# Side-chain changes in a minibinder against YciN

A phenylalanine projects from a helix of YciN, a protein of Gammaproteobacteria, and its aromatic ring marked the middle of the site studied here. Around it lay other nonpolar side chains, two lysines and a loop bearing aspartates.

Target sequence: MFMGQEDTRKEATAEEILTLANKMIKNDYEYMDGMKAESVTQNGEVLVFKGEFFLDDDGLPTPKTNAVFNMFKKVTTVLSKHYKLKE

Starting minibinder, 93 residues: SGRRRRHLLEQMVALLEPDSEDEREAFVAIGDNLLEAVLAGYRRRPGGVSRAQAREAIDRLAEVFASAIGKKVPSAEERDEIADLLLELIREN

That phenylalanine, target F69, met F27, I30 and L34 from the binder's second helix and V64, F65 and A68 from its third. The second helix also ran past target K50 and F53, while the third reached target L60 and P61. Every structure was predicted, and every effect was worked out by comparing modelled interfaces, not by measurement. Each round mutated the best design so far, called the parent.

1. The E36->G variant was predicted to engage the target less strongly than the parent did. Binder E36, in the second helix, had formed a salt bridge with target K50, whereas glycine made no lasting contact. Losing the charge pair may have mattered, as may the tendency of glycine to loosen a helix. The parent was retained.

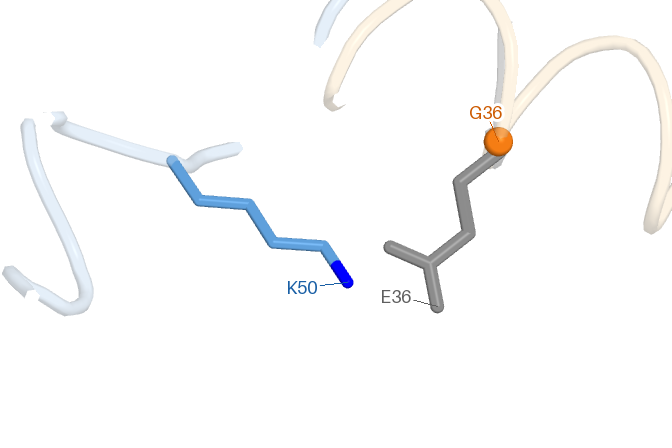
Binder E36->G beside target K50, with the old side chain in gray, the new residue in orange and the target in blue. Here and below, any dashes link polar atoms that lie close in one sampled model; the description keeps to bonds found in a majority of the models.

2. For predicted binding, A37->K was detrimental. Binder A37, in the second helix, had only grazed target F53 and L55, and lysine packed against F53. Binder A68 gained a backbone hydrogen bond to target K73, while binder F27 lost its contact there. A charge placed beside nonpolar residues probably cost more than the packing returned, and the mutation was dropped.

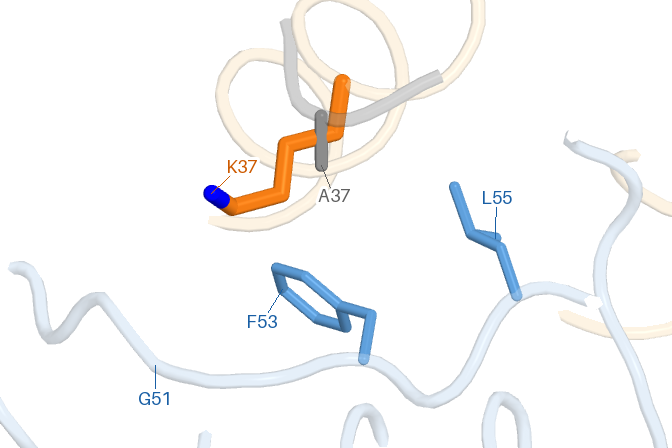
Binder A37->K with target G51, F53 and L55.

3. Computed affinity after R45->N stood about level with that of the parent. From a binder loop, R45 had formed a salt bridge with target D58 and a hydrogen bond to the backbone of target D57. Asparagine kept neither, although binder A68 gained a backbone hydrogen bond to target K73. The loop contacts apparently added little, as is common for polar pairs exposed to water. Arginine stayed.

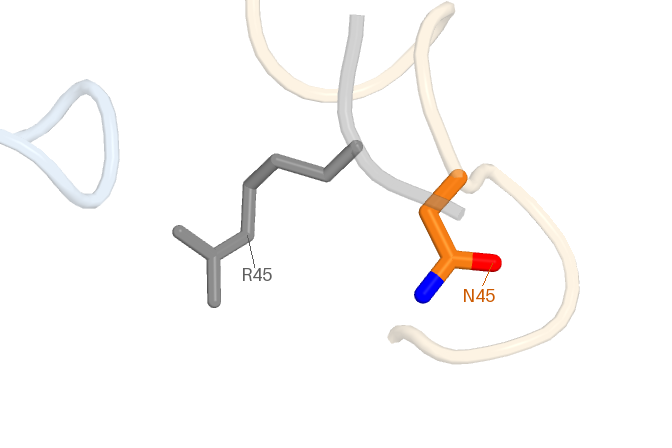
Binder R45->N, with the old binder laid onto the new pose and no target residue near enough to draw.

4. The N33->S variant bound less strongly than the parent in the prediction. Serine still lay against target K50 and F53, but the hydrogen bond from binder N33 to the backbone of target F49 disappeared, as did the contact between binder F27 and target K73. Serine was probably too short to reach the target backbone from the second helix. Asparagine was kept.

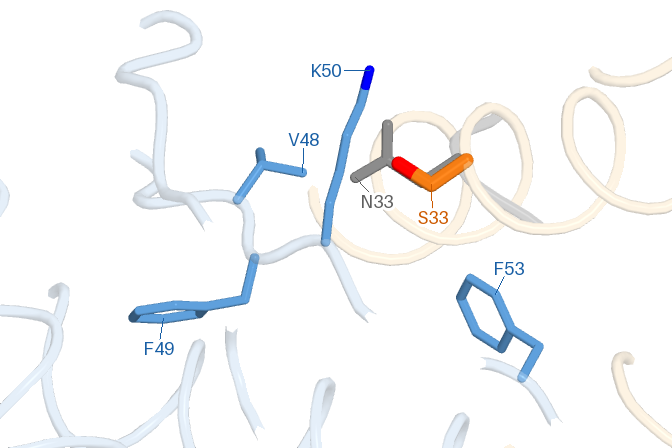
Binder N33->S with target V48, F49, K50 and F53.

5. For modelled binding, L34->E together with A37->L was highly detrimental. Binder L34 had nestled among target F53, T65 and F69, with binder A37 at the edge of that patch. The variant could not be placed reliably on the target, so its contacts were unknown. Burying a carboxylate between aromatic rings was a plausible cause, but the two mutations were not separated. Both were discarded.

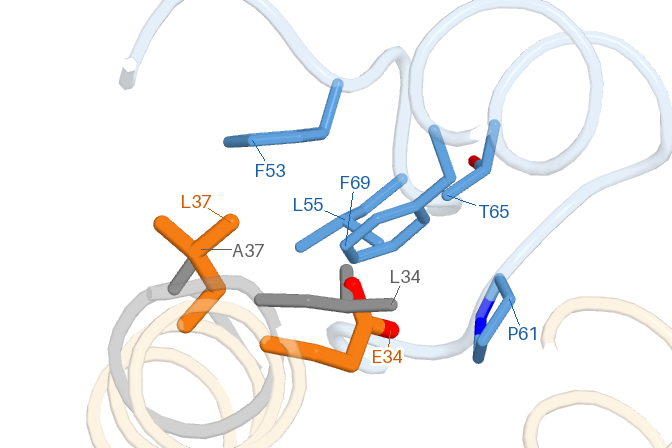
Binder L34->E and A37->L with target F53, L55, P61, T65 and F69.

6. Predicted affinity after L34->M fell far below that of the parent. Methionine touched the same target residues as leucine, F53, T65 and F69, so the local contacts did not explain the loss. Elsewhere, binder S67 lost its hydrogen bond to target N66, and target K73 exchanged packing with binder F27 for a backbone hydrogen bond from binder A68. The branched shape of leucine may have fitted better, and it remained in place.

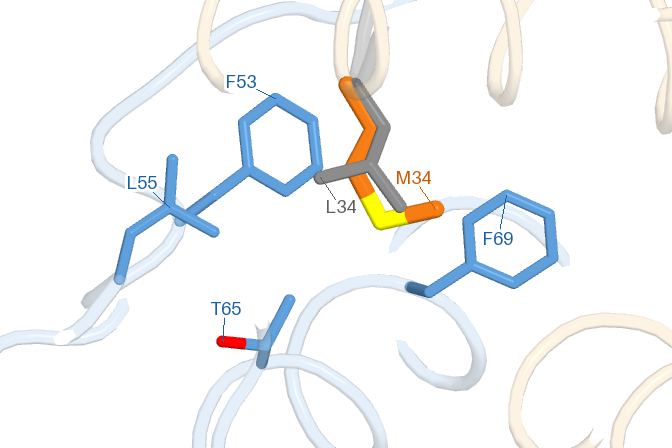
Binder L34->M with target F53, L55, T65 and F69.

7. The A37->Q variant was predicted to engage the target more strongly than the parent did. Where alanine had hardly reached the surface, glutamine hydrogen-bonded to the backbone of target G51 and F53. Its neutral amide can both donate and accept hydrogen bonds, which probably suited this spot better than the charge of lysine. Binder A68 also gained a backbone hydrogen bond to target K73. The improvement came even though binder N33, E36 and S67 lost their polar links to target F49, K50 and N66, respectively. This variant became the parent.

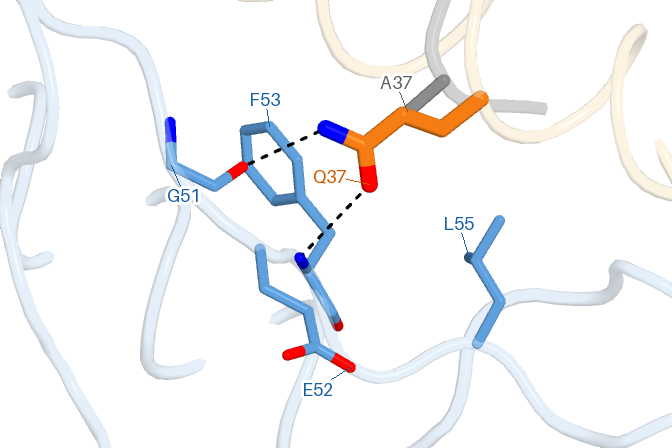
Binder A37->Q with target G51, E52, F53 and L55.

8. For computed binding, I30->P was severely detrimental. Binder I30 had reached from the second helix to target F69, F72 and K73, but proline retained only F69, and binder F27 also drew away from target K73. Proline is compact and lacks the backbone NH that a helix normally uses, so thinner packing or altered helix geometry may have hurt in this parent. The variant was set aside.

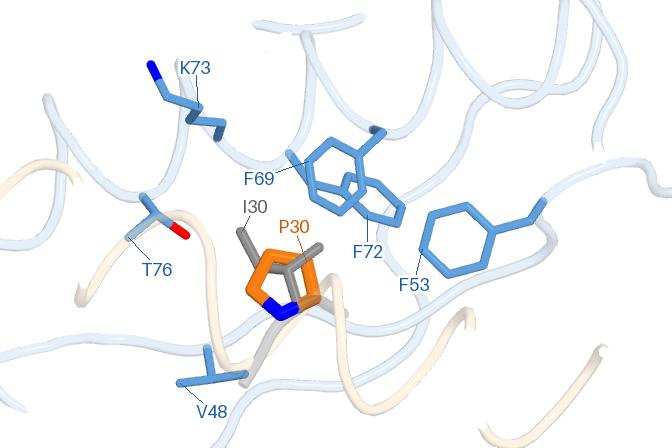
Binder I30->P with nearby target residues, including F69, F72 and K73.

9. Modelled affinity after L34->Y stood far below that of the parent. Tyrosine kept target F53 and T65 but met L55 in place of F69. Binder Q37 gained packing against target F53, while binder R60 and L61 lost theirs against target L60 and P61, respectively. The bulky ring seemed to fit poorly and to disturb the neighbouring third helix. Leucine was again retained.

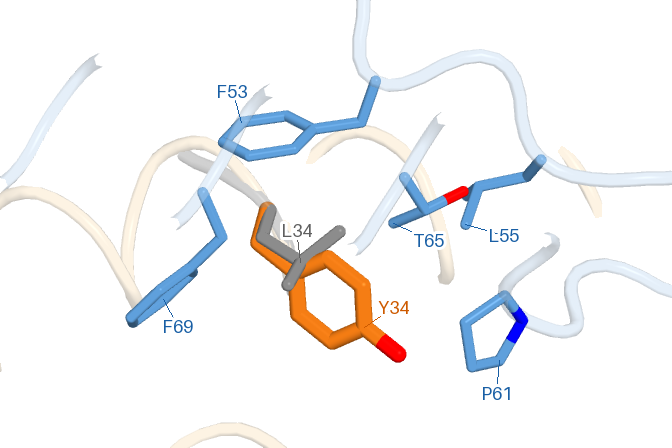
Binder L34->Y with target F53, L55, P61, T65 and F69.

10. The R60->P variant was computed to engage the target far less strongly than the parent did. Binder R60, in the third helix, had lain along target L60 and P61 and hydrogen-bonded to the P61 backbone. Proline merely brushed target N66, and binder F27 lost contact with target F69. The mutation probably both released the target loop and distorted the binder helix, and it was rejected.

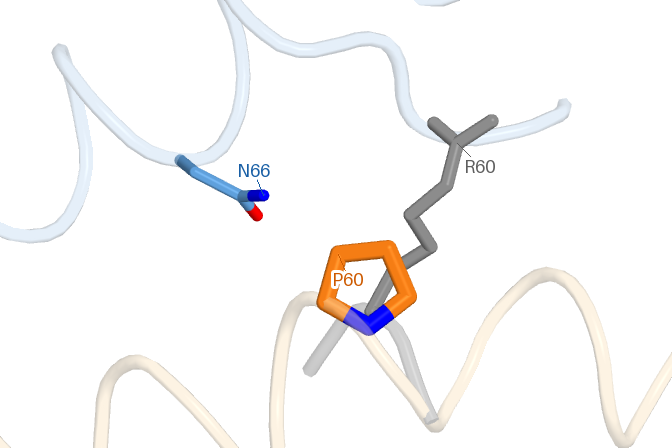
Binder R60->P near target N66, with the old binder laid onto the new pose.

11. For predicted binding, F27->L was beneficial. Binder F27, in the second helix, had contacted target F69 and K73, and leucine kept only F69. Target K73 gained packing with binder E23 and lost its backbone hydrogen bond with binder A68. These exchanges did not clearly explain the gain, although a smaller nonpolar side chain may have sat more easily beside target F69. L27 joined Q37 in the parent.

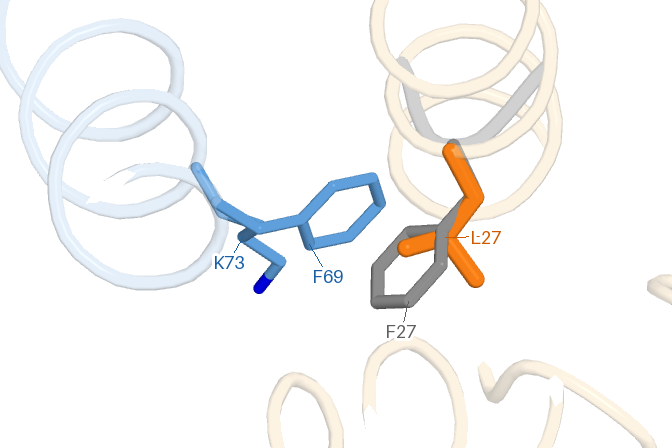
Binder F27->L with target F69 and K73.

12. Computed affinity after I30->P and Y42->L together rose above that of the parent. Binder P30 kept target F69 and K73 but gave up the contacts of isoleucine with F53 and F72. Farther along the second helix, L42 only skimmed target D58 and L60, as tyrosine had. Binder A26 took over the packing against target K73 from binder E23, which also lost its salt bridge, and binder V38 reached target P61. Proline had fared badly in round 8, so its effect apparently depended on binder L27, L42 or both, perhaps through a reseating of the helix. Neither mutation could be credited alone, and both were carried forward.

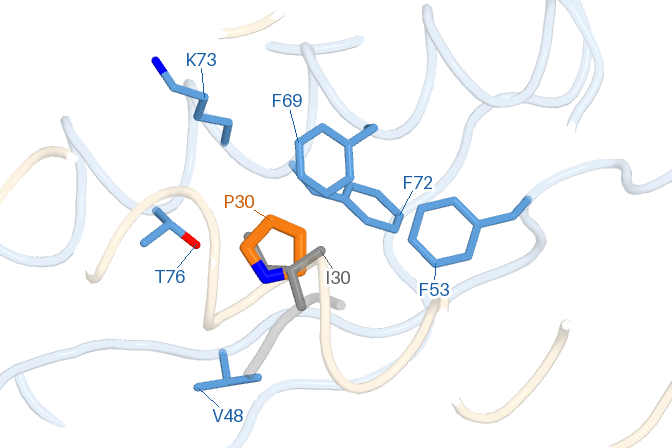
Binder I30->P with target V48, F53, F69, F72, K73 and T76.

13. The variant carrying A26->Y and G41->D was predicted to bind far less strongly than the parent. In the second helix, Y26 met target V46, T76 and T77 instead of K73, and D41 pressed against target G59, which glycine had scarcely touched. Binder L27 and A29 lost their packing against target K73 and V48, while binder N33 and E36 regained their original polar partners. The large ring may have displaced the helix, or the aspartate may have been repelled by target D58. Neither mutation was kept.

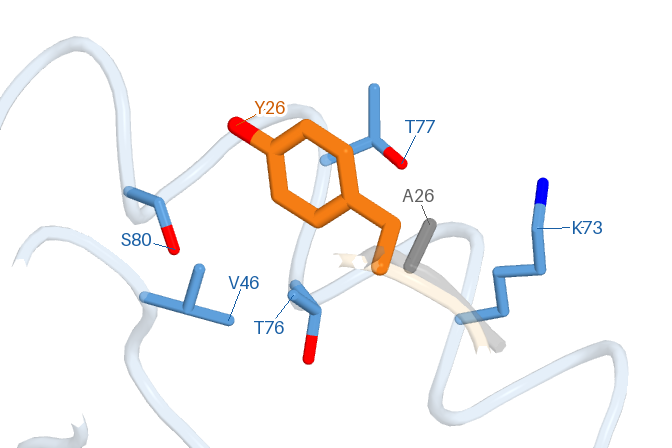
Binder A26->Y with target V46, K73, T76, T77 and S80.

14. For modelled binding, R45->Y combined with A68->S was roughly neutral. In the binder loop, tyrosine made only glancing contact with target D58, against which arginine had packed. In the third helix, serine preserved the contact of alanine with target F69 and added hydrogen bonds to target N70 and K73. The two effects may have cancelled, or the new bonds may simply have replaced bonds to water. The parent was unchanged.

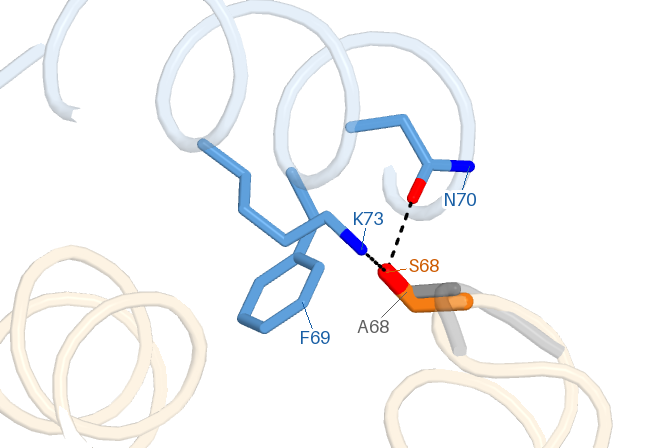
Binder A68->S with target F69, N70 and K73.

15. Predicted affinity after V64->H lay far below that of the parent. Binder V64, in the third helix, had packed against target N66 and F69. Histidine stayed against N66 and hydrogen-bonded to it, but lost F69. The polar bond was apparently a poor exchange for nonpolar packing on the central ring, and valine was retained.

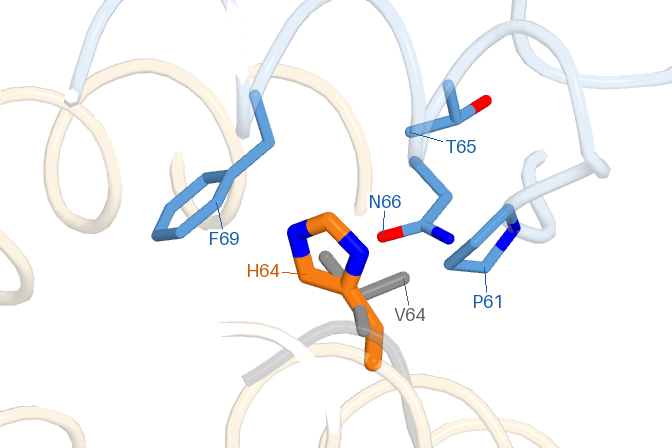
Binder V64->H with target P61, T65, N66 and F69.

16. The variant with N33->Y and F65->N engaged the target far less strongly than the parent in the model. Binder Y33 still rested on target K50 and F53 but lacked the hydrogen bond that N33 had made to the backbone of target G51, and binder Q37 lost its own bond there. In the third helix, N65 hardly reached target F69, against which F65 had packed. Either loss could have been responsible, and both mutations were discarded.

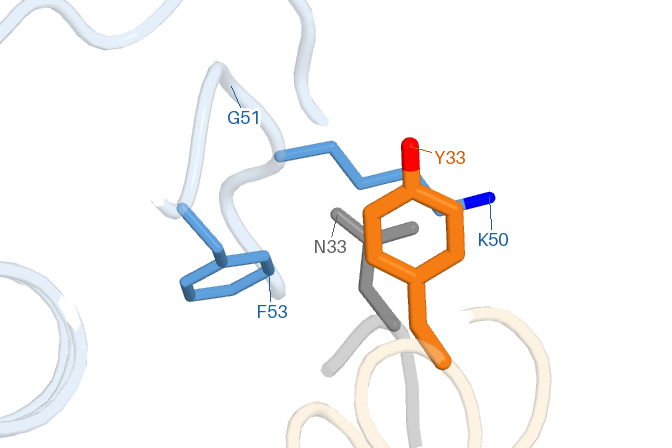
Binder N33->Y with target K50, G51 and F53.

The best design was the parent formed in round 12. It carried F27->L, I30->P, A37->Q and Y42->L, ranked far above the start in predicted binding, and had a confidently modelled interface.

Final sequence: SGRRRRHLLEQMVALLEPDSEDEREALVAPGDNLLEQVLAGLRRRPGGVSRAQAREAIDRLAEVFASAIGKKVPSAEERDEIADLLLELIREN

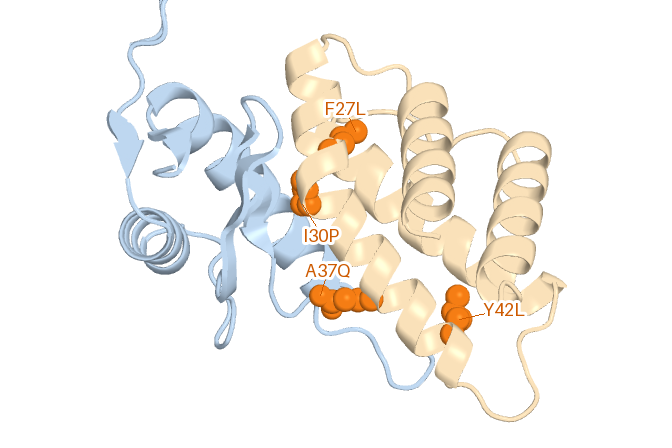
The whole final complex, with the target in pale blue, the binder in pale orange and the side chains that differ from the start as orange spheres.

Against YciN, the predictions favored closely fitted nonpolar side chains around target F69 and F53. Binder position 34 preferred leucine, and even methionine did much worse. Leucine also outperformed phenylalanine at binder position 27, and valine outperformed histidine at 64. Binder F65 completed this cluster, although it was changed only in a pair.

Around that core, the predictions favored side chains able to hydrogen-bond to the target backbone: the neutral amides of binder N33 and Q37 at target G51, and the long arginine of binder R60 at target P61. Binder loop position 45 was tolerant, and a variant with extra hydrogen bonds from position 68 brought no net gain.

The binder changes to avoid, by these predictions, were a different shape at 34, lysine at 37, serine at 33, glycine at 36, proline at 60 and polar replacements that gave up contact with target F69. Bulk at binder position 26 combined with an acid at 41 was also disfavored. Proline at binder position 30 was favored only in the company of L27 and L42, so it should be judged together with the rest of its helix.